Mutations in a minibinder directed at an ester cyclase

The target was an ester cyclase from an Anaerolineae bacterium, possibly a single domain of the protein. The site lay mainly on β-strands, where aromatic Y82 and Y120 and aliphatic V122 sat among acidic residues, including E73, E75, D80, E134 and D136.

Target sequence: MRALPVNAMNIEKTVLKFLTAWERGSLSTTAALLDNHFELTGWTDQPLDRASFVMFQRIYNEAFPNWKFNVTELERHGHDLYLTCRIRATHTGRFDPSMLGLPLLPIEPTGRARLWPITYSVATVRHEKIVRFEIDTGPGGDLNGTLAWLNEPVSAPTV

Starting binder, 63 residues: DPKARFKVIIKVRRLARRLAKRYPGTPKGETVARYQRELNAMRRRGASTEELEALLRKLEALL

Modelled complex:
């Protein structure tokens, strides 16, 4: 029974290494952990392939350099790793969605902190590469909800 | 149960994507595309696990 515990650890290690690389802002390390046919769904209206994901990561890493996934739960089922996350970050950099080809102006740093809705996801790993990342961000947690949050007017103090 | 609900969402999404690859440019493929849009609307309105399972059964009927 030589490989069974190693296979389970390799799936979890691959995904956690990917999340750590995102938190550190390492585009090259995250890209190296993705399969050539990688696809991310559930955060954007259209699926992201590996190249689009790198641009997506760059946008988010610049805007939210202190991003933390805060994984609260992991559950492996075969090649799938289910994750529950409580994402927290502060908007201290420019958020420029034009890198994804969206016709939207950059949003300058607001200094606002956010706790994202509870995020459920599943990563599928084969040969130590992530081949799929499927996400349910909850209400307002996806790209459109992030944009809406970034554009919220600042409430005036009561006079 | 929000984790159980999420697992059904994943089953629906994965079957729909498989069927979309199998039937591109056909009436069955157009039906799958409509079910994919229905899934997204159901997720946004917080549809129940039972409603999501009904959508799964609609997709399974296209196998």
């Amino acid at each position: 029974m030589r490989a069974l515990p190693v296979n389970a650890m390799n799936i979890e290690k691959t995904v956690l290494k990917f999340l750590t690389a995102w938190e550190r802002g390492s585009l090259s390390t995250t890209a190296a952990l993705l399969d050539n046919h990688f696809e991310l769904t559930g955060w954007t209206d259209q699926p992201l392939d590996r190249a689009s994901f790198v641009m997506f990561q760059r946008i988010y890493n610049e805007a939210f350099p202190n991003w933390k996934f805060n994984v609260t739960e992991l559950e492996r089922h075969g090649h799938d790793l289910y994750l529950t996350c409580r994402i927290r970050a502060t908007h201290t950099g420019r958020f420029d969605p034009s890198m994804l080809g969206l016709p939207l102006l950059p949003i300058e740093p607001t200094g606002r902190a956010r706790l994202w809705p509870i995020t459920y996801s599943v990563a599928t790993v084969r040969h130590e590469k992530i081949v799929r990342f499927e996400i349910d961000t909850g209400p307002g947690g996806d790209l459109n909800g992030t944009l809406a949050w970034l554009n919220e007017p600042v409430s005036a103090p009561t006079v | 149960d929000p984790k159980a609900r999420f697992k059904v969402i994943i089953k629906v999404r994965r079957l729909a994507r498989r069927l979309a690859k199998r039937y591109p440019g056909t009436p069955k493929g157009e039906t799958v595309a409509r079910y994919q849009r229905e899934l997204n609307a159901m997720r946004r309105r917080g549809a129940s696990t039972e409603e999501l399972e009904a959508l799964l059964r609609k997709l399974e009927a296209l196998l």

All structures were modeled, and each statement about binding is a prediction drawn from them rather than a measurement. Each variant was built on the baseline, the best design up to that point. Binder residues are identified by position; labels such as Y82 always denote the target.

1. K to R at position 7 with R to S at position 17, both in helix 1, gave a predicted gain. Arginine preserved lysine's salt bridge to E75 and packing against Y82, while positions 17 and 3 lost bridges to E39 and E75, respectively. These contacts did not explain the gain. Both mutations entered the baseline.

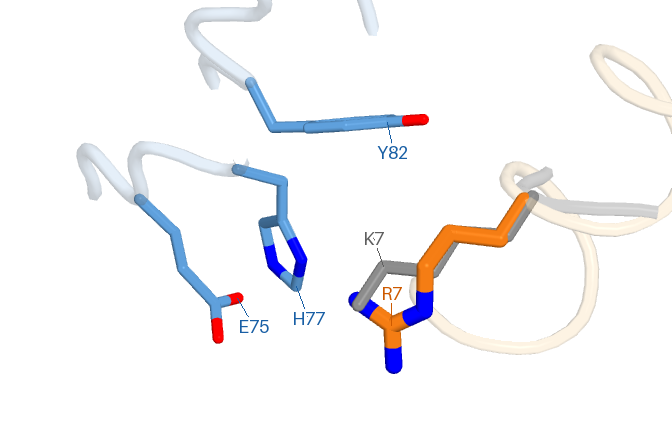
K to R at position 7 beside E75, H77 and Y82, with the old side chain gray, the new one orange and target residues blue. Here and below, any dashes link polar atoms that lie close in one sampled model; the description keeps to bonds found in a majority of the models.

2. R to F at position 13 with R to K at position 43, in helix 2, underperformed in silico. The binder docked differently, and position 13 traded a hydrogen bond to T41 for packing against E75 and Y82. Position 43 left D136 and the I135 backbone for D80 and Y82.

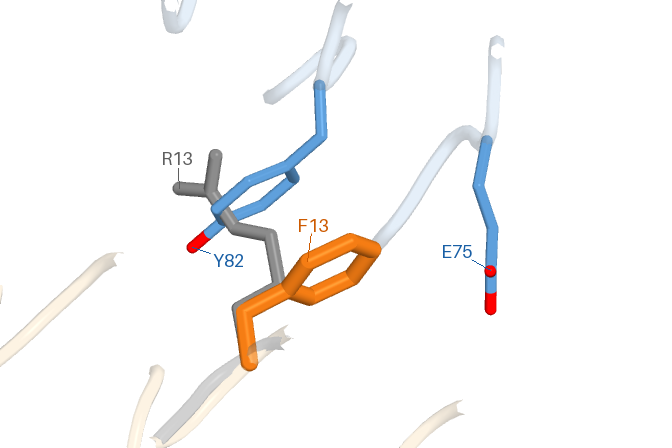
R to F at position 13 near E75 and Y82, with the old binder superimposed on the new pose.

3. K to L at position 3 with R to E at position 7 was expected to hurt. Salt bridges to E73 and E75 disappeared, and both new side chains only grazed the target. Replacing positive charges with neutral and negative ones probably suited this acidic edge poorly.

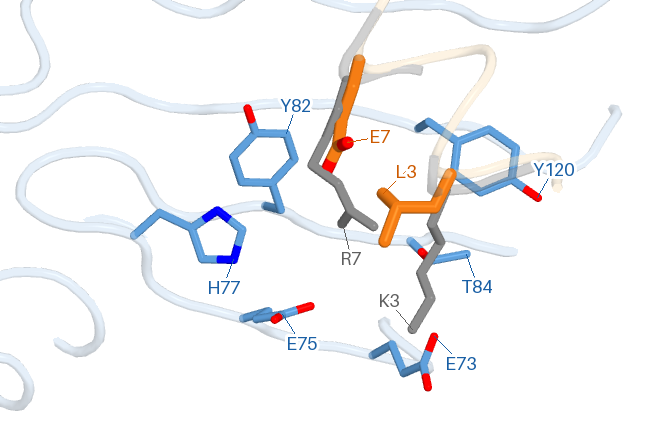
K to L at position 3 and R to E at position 7, near E73, E75 and Y82.

4. I to T at position 9 with R to W at position 14 produced a large predicted loss. No reliable docking emerged. The isoleucine had only brushed D136, but the arginine had bridged D80 and E134 and hydrogen-bonded to T124. Bulky, uncharged tryptophan may have fitted that polar patch badly.

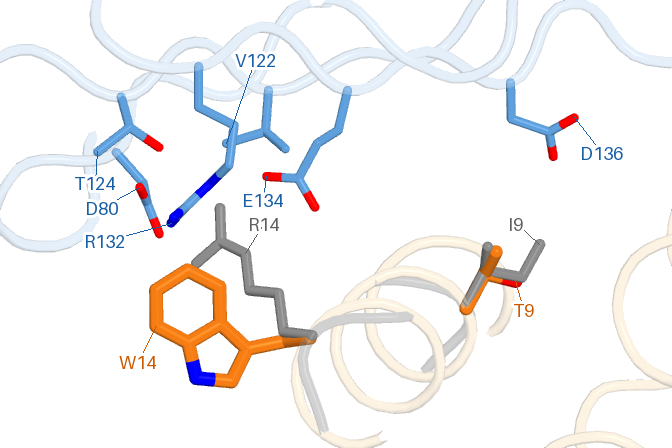
I to T at position 9 and R to W at position 14, overlaid on the earlier pose near D80, E134 and D136.

5. R to E at position 13 with R to K at position 14 underperformed severely in silico. The binder could not be placed with confidence. Glutamate brought negative charge toward an acidic surface, and lysine may not have reproduced arginine's bonding to D80, T124 and E134.

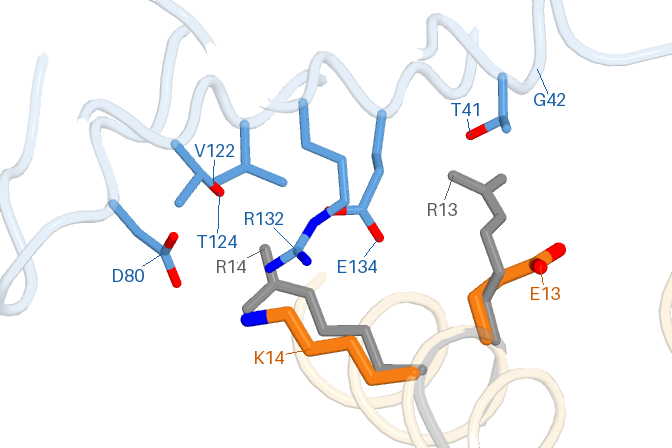
R to E at position 13 and R to K at position 14, overlaid on the earlier pose near T41, D80 and E134.

6. R to F at position 13 with L to Y at position 39, in helix 2, outperformed the baseline in silico. In a shifted pose, phenylalanine left behind arginine's bond to T41 and lay against Y120, S121, E134, I135 and D136. Tyrosine packed against and hydrogen-bonded to D136, where leucine had made no lasting contact. Position 3 regained its E75 bridge. The contrast with variant 2 suggested that this phenylalanine's value depended on its partner mutation. Both mutations were carried forward.

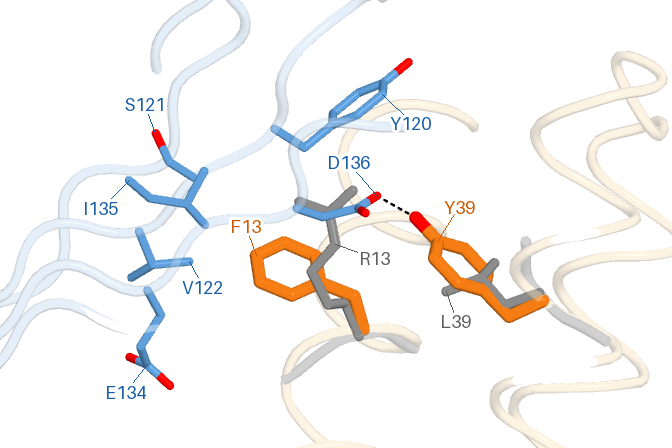
R to F at position 13 and L to Y at position 39 near Y120, E134 and D136, with the old binder superimposed on the new pose.

7. F to Y at position 6 with R to K at position 7 was expected to hurt greatly. Tyrosine hydrogen-bonded to E75 but gave up phenylalanine's packing against E75, L83 and T84. Lysine still bridged E75, whereas position 3 lost its bridges to E73 and E75.

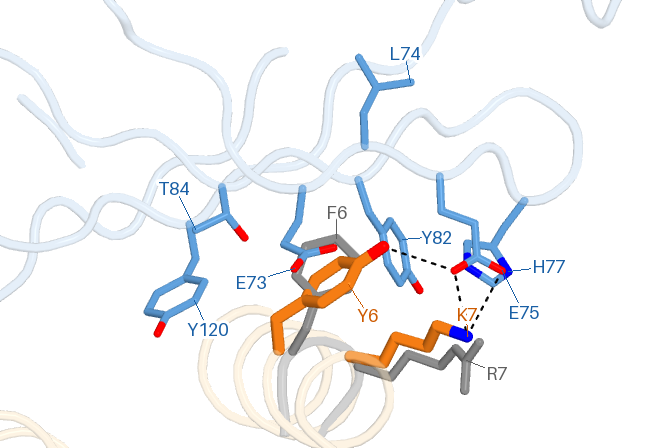
F to Y at position 6 and R to K at position 7, near E73, E75 and Y82.

8. F to Y at position 6 with R to T at position 14 brought a predicted loss. Threonine kept the packing against V122 and E134 but not the bridges to D80 and E134. The changes at positions 3 and 6 repeated those in variant 7, suggesting that the added hydroxyl disturbed this edge.

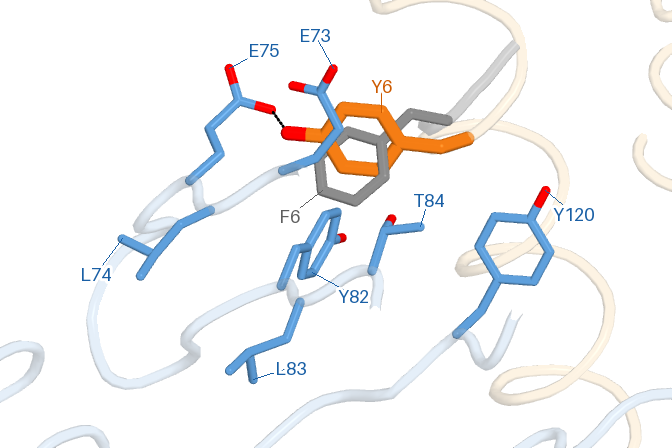
F to Y at position 6 among E73, E75, Y82 and Y120.

9. With K to R at position 3 and F to D at position 13, the design underperformed markedly in silico. The pose shifted, and position 3 bridged E73 but no longer E75. Aspartate surrendered the ring's broad packing and sat near E134, probably a repulsive pairing.

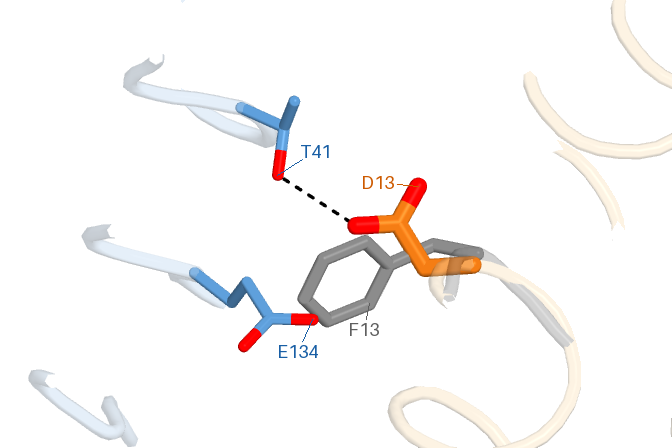
F to D at position 13 near T41 and E134, with the old binder superimposed on the new pose.

10. F to Q at position 6 with I to L at position 10 led to a large predicted loss. Leucine retained isoleucine's packing against Y82, Y120 and V122, adding S121. Glutamine hydrogen-bonded to T84 but covered less surface than phenylalanine, and position 3 again lost its bridges. Polar bonds seemed a poor substitute for the ring.

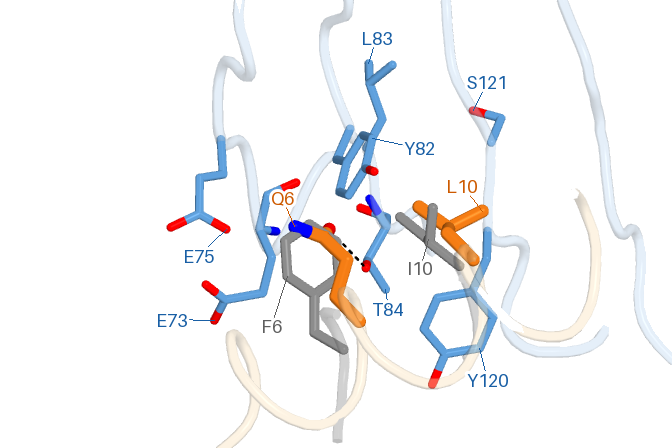
F to Q at position 6 and I to L at position 10, near Y82, T84 and Y120.

11. F to N at position 6 with F to L at position 13 was expected to hurt substantially. Modeling gave no dependable pose. Both rings had packed against Y120 and neighboring strand residues, which the smaller replacements probably could not cover.

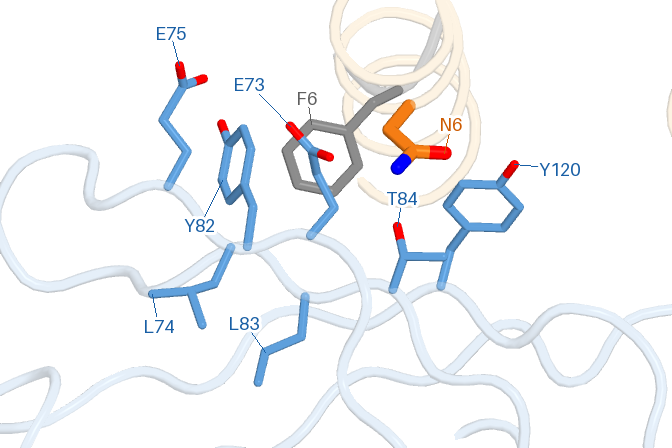
F to N at position 6, overlaid on the earlier pose near E75, Y82 and Y120.

12. R to K at position 7 with Y to L at position 39 underperformed heavily in silico. The binder adopted another orientation, with position 7 bridging D136 instead of E75. Leucine, unable to form tyrosine's hydrogen bond to D136, only skimmed Y82.

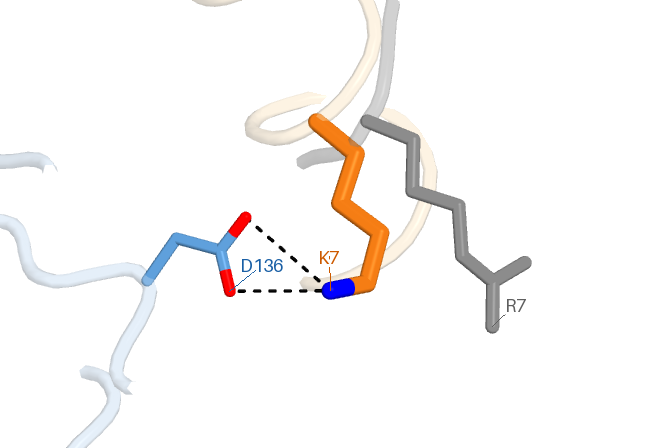
R to K at position 7 beside D136, with the old binder superimposed on the new pose.

13. A large predicted loss followed I to L at position 9 with R to Q at position 43. The placement became uncertain. Both original residues had packed against Y120, and arginine had also bonded to the I118 backbone and formed a salt bridge with D136, which neutral glutamine could not replace.

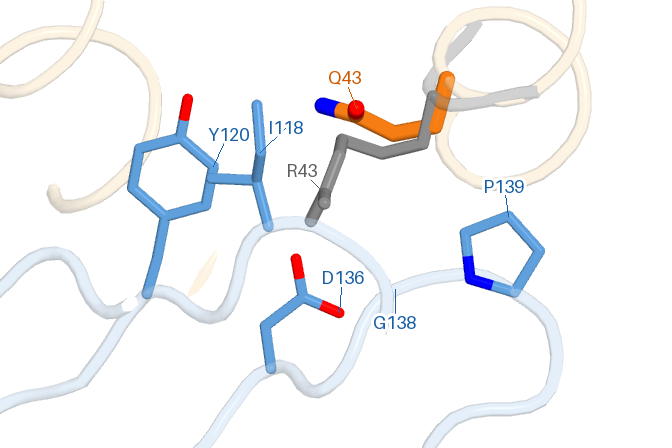
R to Q at position 43, overlaid on the earlier pose near I118, Y120 and D136.

14. I to L at position 9 with Y to L at position 39 was expected to hurt considerably. Position 9 moved from Y120 to Y82, and position 39 left D136 for a glancing contact with Y82. Variant 12 had also docked differently, suggesting that the tyrosine helped set the orientation.

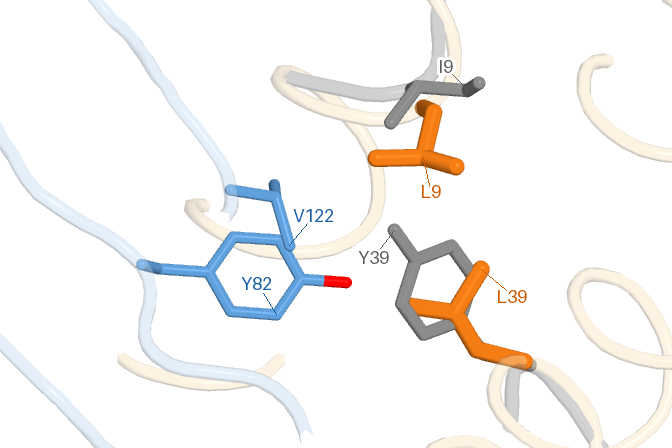
I to L at position 9 and Y to L at position 39 near Y82 and V122, with the old binder superimposed on the new pose.

15. I to W at position 10 with F to T at position 13 gave a steep predicted loss. No convincing complex formed. Tryptophan may have crowded isoleucine's place against Y82, Y120 and V122, while threonine offered much less packing surface than phenylalanine.

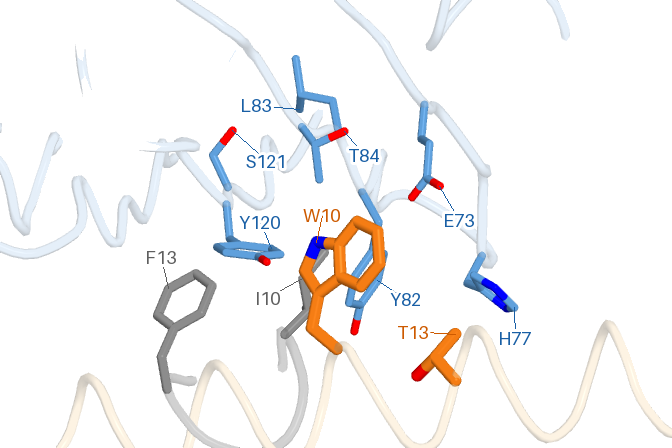
I to W at position 10 and F to T at position 13, with Y82, Y120 and S121.

16. Y to F at position 39 with R to K at position 43 underperformed sharply in silico. The docking was unresolved. Although conservative, the mutations removed the hydroxyl and guanidinium groups that had engaged D136, so both may have mattered.

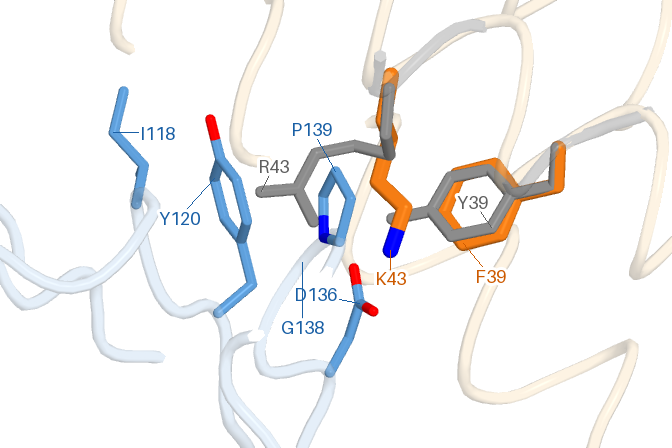
Y to F at position 39 and R to K at position 43, overlaid on the earlier pose near I118, Y120 and D136.

The best design was variant 6, which retained the mutations of variant 1. It far outperformed the starting binder in silico, with a confidently modeled interface.

Final sequence: DPKARFRVIIKVFRLASRLAKRYPGTPKGETVARYQREYNAMRRRGASTEELEALLRKLEALL

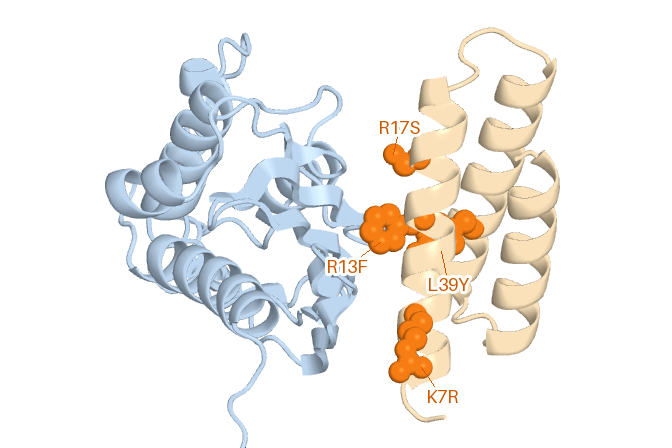
The final complex, with the target pale blue, the binder pale orange and side chains differing from the start as orange spheres.

Because mutations came in pairs, individual preferences remained inferences. The predictions favored a nonpolar center on helix 1, with phenylalanine at positions 6 and 13 and isoleucine at 9 and 10 covering the surface around Y82, Y120 and V122. Around it they favored positive charge: lysine at position 3 and arginine at 7 facing E73 and E75, and arginine at 14 facing D80 and E134. On helix 2, they favored tyrosine at position 39 and arginine at 43, both engaging D136. They disfavored acidic residues at positions 7 and 13, polar groups at 6, smaller side chains at 13, tryptophan at 10 or 14, and even conservative replacement of the D136 partners.